The surface this nanobody covered, on a bacterial recombinase zinc beta ribbon domain-containing protein, ran from a helix bearing charged side chains, through a short loop, to a largely hydrophobic strand. A tyrosine from another target loop lay alongside.

Target sequence: MTKTKLIPLEELYEKNTIGVKLVEQTRSYQTALAGEKIEKKISRTKYLKVCCSCGKPYESHKYNSYACGHRCRQNIIYRRKKGLNPLGNIEQLTKEKRIREIKERLGYL

Starting nanobody sequence: EVQLVESGGGVVQPGRSLRLSCAASGFPLIPFFMHWVRQAPGKGLEWIGNIYPTGKIDYNPSLKSLVTISRDDSTNTLYLQMNSLRAEDTAIYYCARALGYTTDIEYFDYWGKGTLVTVSS

Here is the predicted structure of the unmutated complex.
Amino acid sequence: MTKTKLIPLEELYEKNTIGVKLVEQTRSYQTALAGEKIEKKISRTKYLKVCCSCGKPYESHKYNSYACGHRCRQNIIYRRKKGLNPLGNIEQLTKEKRIREIKERLGYL
Amino acid sequence: EVQLVESGGGVVQPGRSLRLSCAASGFPLIPFFMHWVRQAPGKGLEWIGNIYPTGKIDYNPSLKSLVTISRDDSTNTLYLQMNSLRAEDTAIYYCARALGYTTDIEYFDYWGKGTLVTVSS
């Protein structure tokens, strides 16, 4: 019996990526002996993603993120164990006008 | 300021190879989806392929045997290697950046000026 082919997790987090931007972060470190504060600026990537379970946009520093939180991630894992893909069509969800408005609001455009 | 500058175009004989370069400035290539696109005289834009943030590469199936995309992170440069060139490969070749997954060229946010490749005997 041929089941619907599971979408690889790689494809899920590839196709759910709808924005990329670079953010600068300042990190502070203290030395153990002196308590001296050392600041260092680092550049980090931030991605705007669409949750593959619920369809809500969310931000992540991880390119390989496919769900907005634990519950949605567990739902995807559970469905995959049963040979099922996520319910939503990721490509359709990423085209919705509400997604464009959120990208503008969050500074991805 | 974000810039993409293609180079390496010119006149080549059929059957020869050519490598195009796309020098990026104002942003690092790695986090972004980068694309190659071409436009033959009198024709529409044709997507050639892209490179993902991970380095994974997708190609237009009709061109896959003819082209190779690569990226050099140390020079922030994207490459398009073209082999066994034919007259129908004559086109302006563009590199472009996308801010997310897409193969729809309307959503590419920055384009280079293009470099002309002419395949002529």

All three binding loops took part. CDR1 lay against target Thr17, Val20, Leu22, Thr45 and Tyr63, while CDR2 met target Glu14 and Tyr63. CDR3 touched the helix and made backbone hydrogen bonds with target Thr17, Gly19 and Val20.

Every structure and binding effect described here was computed, and none was measured. Residues are numbered sequentially along each chain, without an antibody numbering scheme. All mutations were in the binder, and each mutant was built from the running best and compared with it.

## Mutant 1: Tyr52 to Arg

Tyr52 to Arg was predicted to be highly detrimental to binding. The tyrosine, in CDR2, had rested against target Glu14, and with arginine the nanobody could not be placed reliably. A positive charge beside a glutamate looks attractive on paper, but it apparently could not replace the ring's packing.

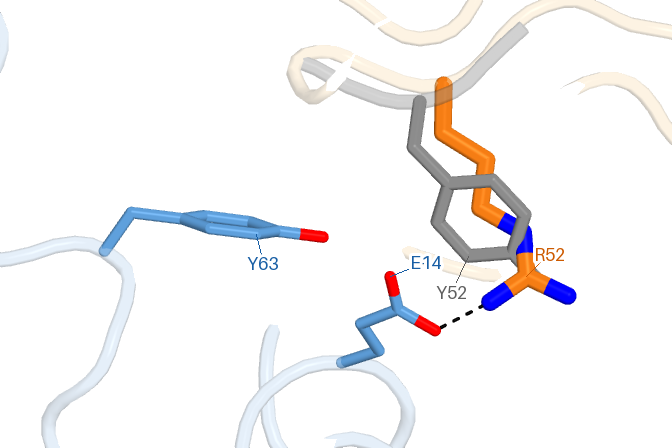
Tyr52 to Arg, with the old side chain in gray, the new one in orange, and target Glu14 and Tyr63 in blue. Only one of the repeated predictions is pictured each time, with dashes for its possible hydrogen bonds; only those that persist from model to model count as bonds in the text.

## Mutant 2: Gly100 to Arg and Tyr101 to Arg

For Gly100 to Arg with Tyr101 to Arg, the computed call was worse binding. In CDR3, Gly100 had only grazed target Thr17, Ile18 and Gly19. Tyr101 had lain against target Glu14 and Lys15 and shared a backbone hydrogen bond with Thr17. The mutant had no dependable binding position, and neither mutation could be blamed alone.

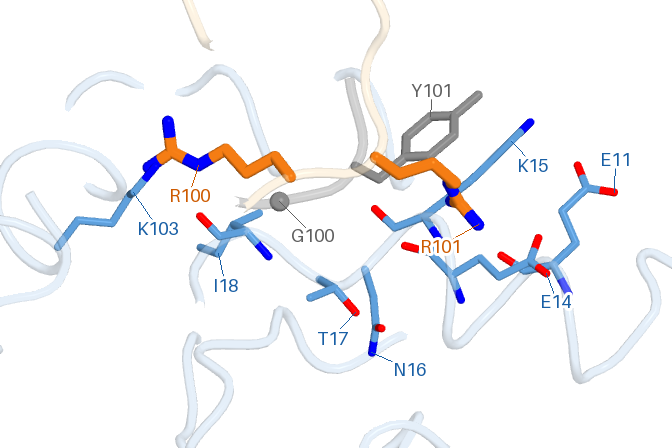
Gly100 to Arg and Tyr101 to Arg, overlaid on the earlier design's pose, with target residues including Glu14, Lys15, Thr17 and Ile18.

## Mutant 3: Asp104 to Ser

With Asp104 to Ser, the predicted strength of binding grew. Neither side chain at this CDR3 position kept a steady contact with the target, so direct contacts did not explain the gain. This mutant became the running best, and Ser104 was carried forward.

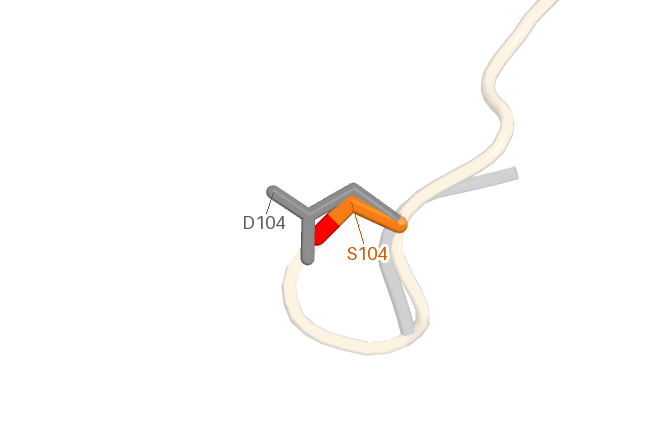
Asp104 to Ser, with no target residue close enough to be drawn.

## Mutant 4: Phe33 to Tyr

Think of Phe33 to Tyr as a predicted downgrade. The CDR1 phenylalanine had packed against target Thr17 and Tyr63. Tyrosine hydrogen-bonded to both and to the backbone of target Glu14, but it stopped packing against Tyr63, and binder Tyr101 lost its contact with Glu14. The new polar bonds seemingly did not repay the lost packing.

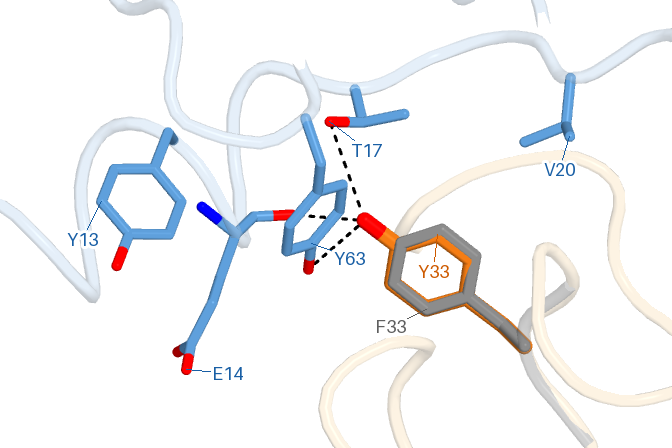
Phe33 to Tyr, with target Tyr13, Glu14, Thr17, Val20 and Tyr63.

## Mutant 5: Phe32 to Pro

Changing Phe32 to Pro left the binder's modelled hold much looser. This CDR1 ring had covered target Val20, a natural hydrophobic pairing, and no convincing complex emerged without it. Proline offers less surface and restricts the backbone, either of which may have mattered.

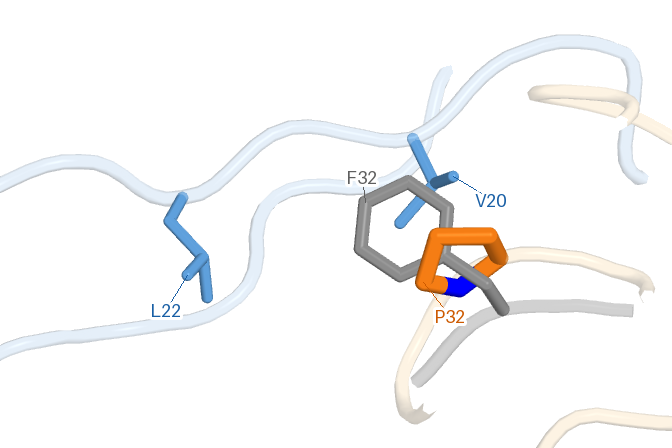
Phe32 to Pro, with target Val20 and Leu22.

## Mutant 6: Pro53 to Thr

The thing to know about Pro53 to Thr is that it greatly weakened the predicted interaction. The CDR2 proline had sat against target Tyr63, and threonine left the binder's placement uncertain. Proline rings often fit well against aromatic faces, and this one may also have held its loop in shape.

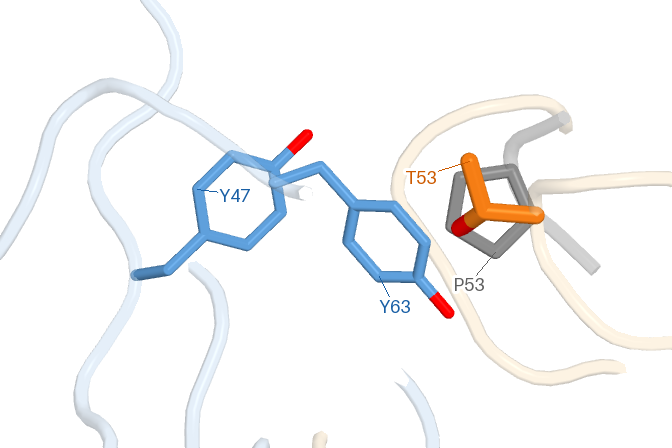
Pro53 to Thr, with target Tyr47 and Tyr63.

## Mutant 7: Gly100 to Asn and Tyr101 to Asn

Gly100 to Asn with Tyr101 to Asn was expected to harm binding severely. In the running best, Gly100 still only brushed the target, while Tyr101 packed against target Glu14, Lys15 and Glu91 and hydrogen-bonded to Glu91 and the Thr17 backbone. The asparagines gave no trustworthy arrangement. Losing the ring, losing glycine's flexibility, or both could have been responsible.

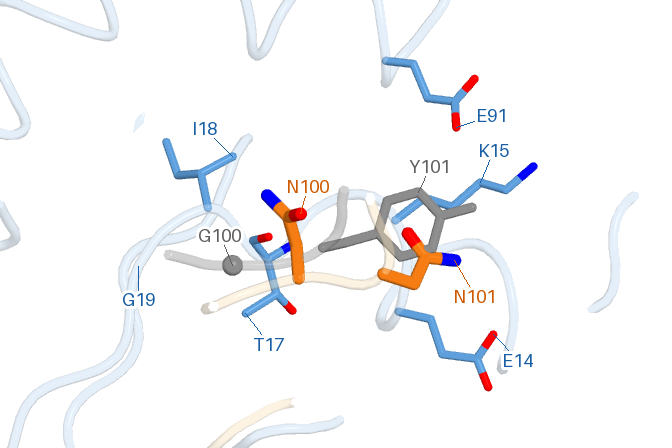
Gly100 to Asn and Tyr101 to Asn, overlaid on the earlier design's pose, with target residues including Glu14, Lys15, Thr17 and Glu91.

## Mutant 8: Lys56 to Arg

On Lys56 to Arg, the computed verdict was better binding. Like lysine, arginine at this CDR2 position lay against target Glu14 and formed a salt bridge with it. Elsewhere, the backbone of binder Pro31 gained a hydrogen bond to target Tyr47. Arginine's broader charged group may have met the glutamate at a more comfortable geometry. Arg56 joined Ser104 in the running best.

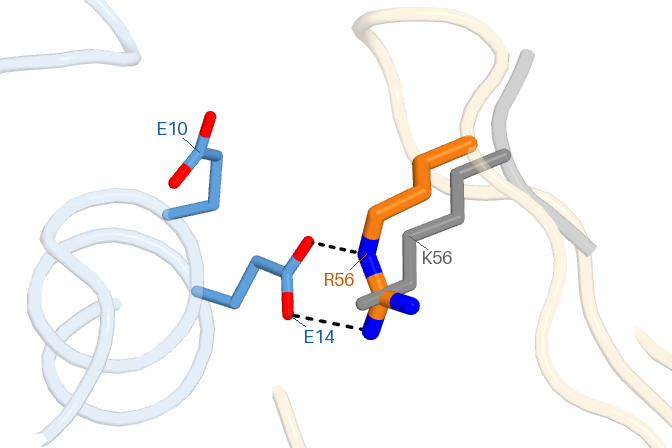
Lys56 to Arg, with target Glu10 and Glu14.

## Mutant 9: Leu99 to Tyr

For the Leu99 to Tyr mutant, predicted binding strength shrank sharply. Leu99, in CDR3, had made backbone hydrogen bonds with target Gly19 and Val20. Tyrosine reached target Leu109 but kept only the Val20 bond. The hydrogen bonds from binder Pro31 to target Tyr47 and from binder Tyr101 to target Glu91 also went, suggesting that the larger side chain had shifted the binder.

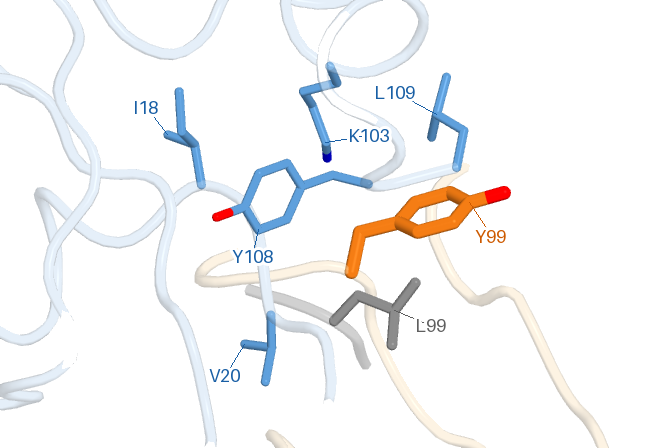
Leu99 to Tyr, with target Ile18, Val20, Lys103, Tyr108 and Leu109.

## Mutant 10: Phe33 to Val

Phe33 to Val amounted to a major downgrade in predicted binding. Phenylalanine had spanned target Thr17 and Tyr63, whereas the valine mutant found no reliable seat. Taken with the earlier tyrosine mutant, this suggested a spot that needed a ring's reach but had little use for a hydroxyl.

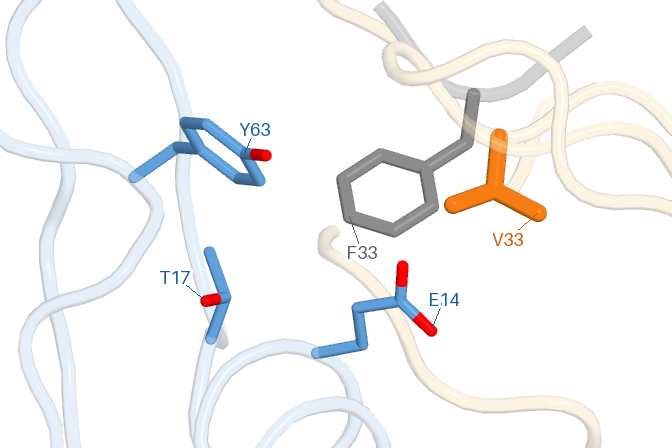
Phe33 to Val, with target Glu14, Thr17 and Tyr63.

## Mutant 11: Pro53 to Ile

The change was Pro53 to Ile, and the modelled effect was a far looser hold. Isoleucine still touched target Tyr63, and binder Thr54 gained hydrogen bonds to target Glu10 and Glu14. However, binder Pro31, Phe33 and Tyr101 lost their respective contacts with target Tyr47, Tyr63 and Glu14. As with threonine, the replacement may have lacked the compact rigidity that kept the surrounding loops seated.

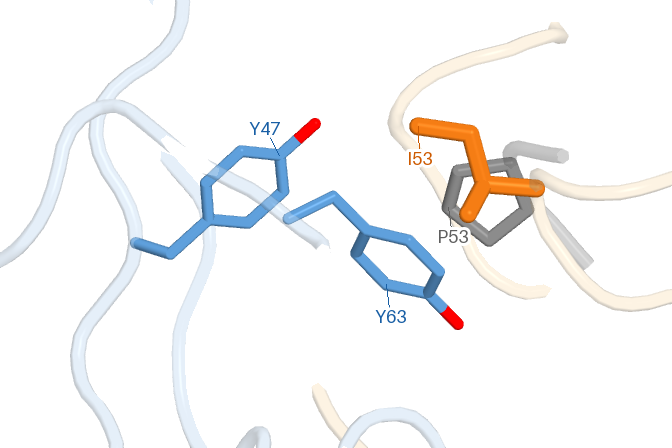
Pro53 to Ile, with target Tyr47 and Tyr63.

## Mutant 12: Tyr101 to Phe

The main point about Tyr101 to Phe is that it weakened the computed interaction. Phenylalanine preserved the packing against target Glu14 and Lys15 and the backbone bond with Thr17, but neither touched nor hydrogen-bonded to target Glu91. Since only the hydroxyl was removed, its link to that glutamate probably mattered.

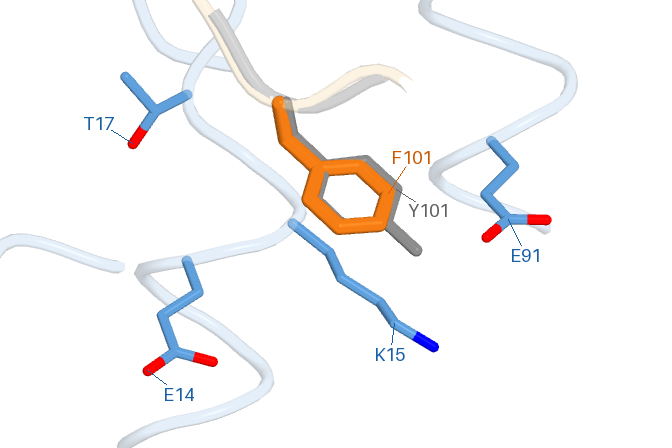
Tyr101 to Phe, with target Glu14, Lys15, Thr17 and Glu91.

## Mutant 13: Ile30 to His and Tyr107 to Asp

Ile30 to His in CDR1, together with Tyr107 to Asp in CDR3, was predicted to benefit binding. Neither position made lasting contact with the target before or after, and binder Arg56 stopped packing against target Glu14 while keeping its salt bridge. The contacts did not account for the gain, and neither mutation was tested alone. Both were carried into the running best.

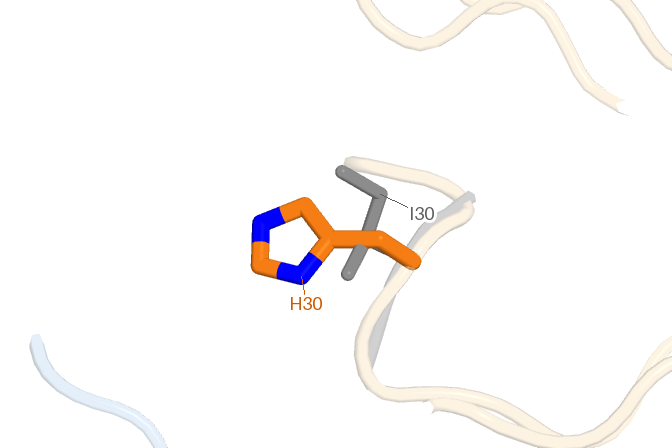
Ile30 to His, with no target residue near enough to be drawn.

## Mutant 14: Tyr52 to Phe and Tyr101 to Leu

For Tyr52 to Phe with Tyr101 to Leu, the prediction was far worse binding. Both tyrosines had leaned on target Glu14, with Tyr101 also engaging target Lys15, Thr17 and Glu91, and the mutant had no well-defined bound position. Leucine lacks both ring and hydroxyl, a plausible cost at position 101, but its share could not be separated from that of Phe52.

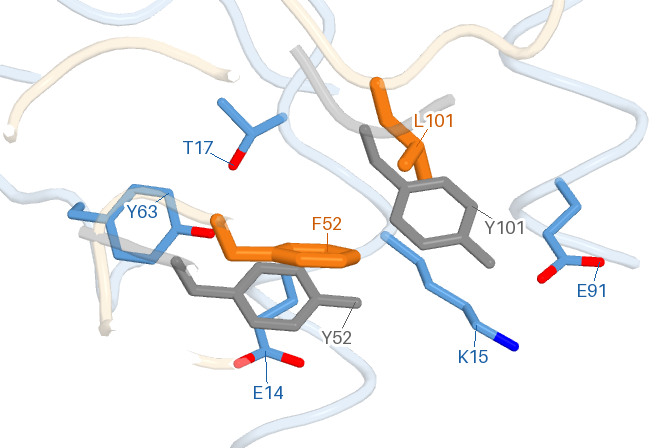
Tyr52 to Phe and Tyr101 to Leu, with target Glu14, Lys15, Thr17, Tyr63 and Glu91.

## Mutant 15: Tyr101 to Gln

With Tyr101 to Gln, the expected strength of binding fell steeply. Glutamine kept the contacts with target Glu14, Lys15 and Thr17 but lost Glu91, and binder Pro31 lost its hydrogen bond to target Tyr47. Phenylalanine had also given up Glu91, with a milder penalty, so the aromatic ring itself probably contributed.

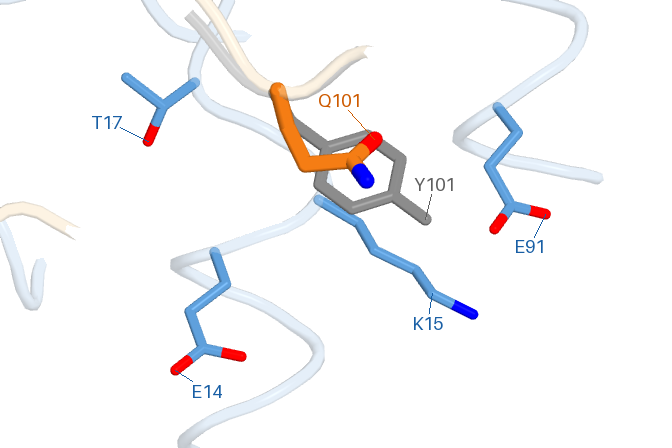
Tyr101 to Gln, with target Glu14, Lys15, Thr17 and Glu91.

## Mutant 16: Arg56 to Ile

Think of Arg56 to Ile as a large downgrade to modelled binding. The salt bridge to target Glu14 gave way to glancing contact with Glu10 and Glu14. Binder Tyr101 also came off Glu14, and binder Pro31 lost its bond to target Tyr47. A short, nonpolar side chain seemed a poor match for this acidic patch.

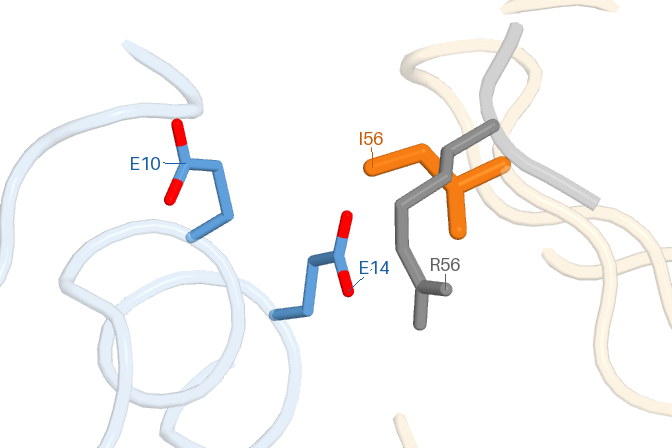
Arg56 to Ile, with target Glu10 and Glu14.

## Mutant 17: Tyr52 to Leu

Changing Tyr52 to Leu greatly loosened the binder's predicted grip. Leucine still lay against target Glu14, and binder Arg56 even regained its packing there, so the contacts offered no clear explanation. Since arginine had also fared badly, the position may have depended on tyrosine's particular shape.

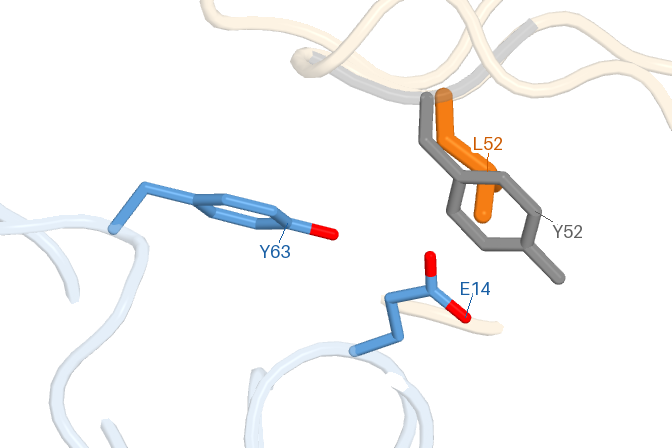
Tyr52 to Leu, with target Glu14 and Tyr63.

## Mutant 18: Arg56 to Tyr

The thing to know about Arg56 to Tyr is that it left the predicted interaction much weaker. Tyrosine only skimmed target Glu14, where arginine had formed a salt bridge, and the bond from binder Pro31 to target Tyr47 disappeared again. Together with the isoleucine mutant, this pointed to positive charge as the likely requirement.

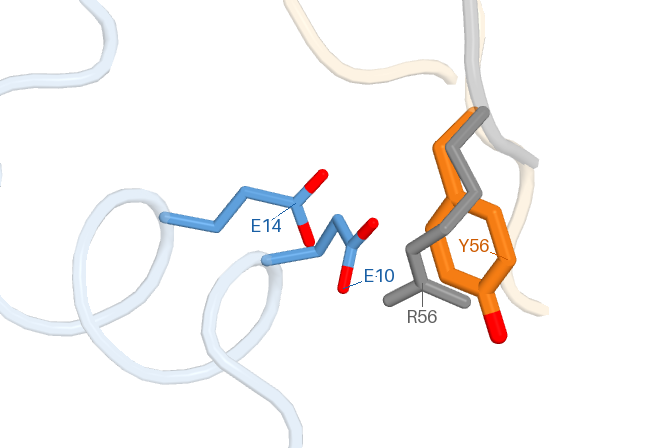
Arg56 to Tyr, with target Glu10 and Glu14.

## What this target wants from a binder

The best design overall was mutant 13, which carried Ile30 to His, Lys56 to Arg, Asp104 to Ser and Tyr107 to Asp. It was predicted to bind far better than the start, with a confidently modelled interface.

Final nanobody sequence: EVQLVESGGGVVQPGRSLRLSCAASGFPLHPFFMHWVRQAPGKGLEWIGNIYPTGRIDYNPSLKSLVTISRDDSTNTLYLQMNSLRAEDTAIYYCARALGYTTSIEDFDYWGKGTLVTVSS

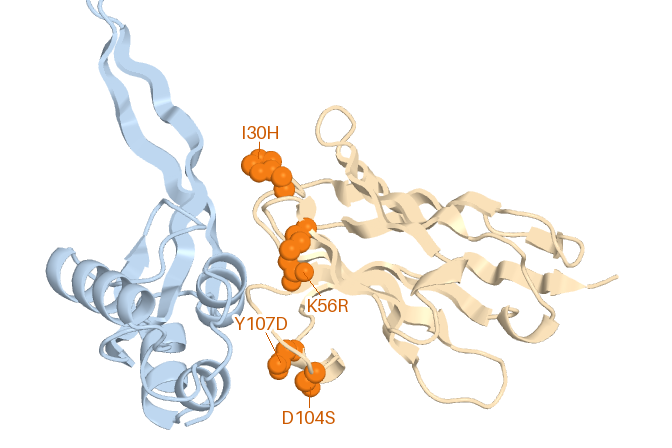
The whole final complex, with the target in pale blue, the binder in pale orange and the side chains that differ from the start as orange spheres.

Around target Glu14, the predictions favored a positive charge accompanied by tyrosines. At binder position 56, arginine did better than lysine, and the uncharged replacements did far worse. Binder Tyr52 and Tyr101 both packed against that glutamate, and Tyr101 appeared to need its ring as well as its hydroxyl, which reached target Glu91.

Over the less polar surface, they favored binder Phe32 against target Val20 and Leu22, binder Phe33 against target Thr17, Val20 and Tyr63, and binder Pro53 against that same Tyr63. Leucine at binder position 99 preserved the backbone pairing with target Gly19 and Val20. Binder Pro28, Pro31 and Thr54 also made contact but were never varied, and Gly100 was never changed alone. Away from direct contact, binder Ser104 and the combination of His30 and Asp107 were preferred, for reasons that remained unclear.

The predictions argued against replacing the interface aromatics, giving up Pro53, removing the charge at position 56 or putting a bulky ring at position 99. New contacts were no guarantee of progress: the mutants with Tyr33, Ile53 and Tyr99 each gained some while disturbing others, and each was predicted to bind more weakly.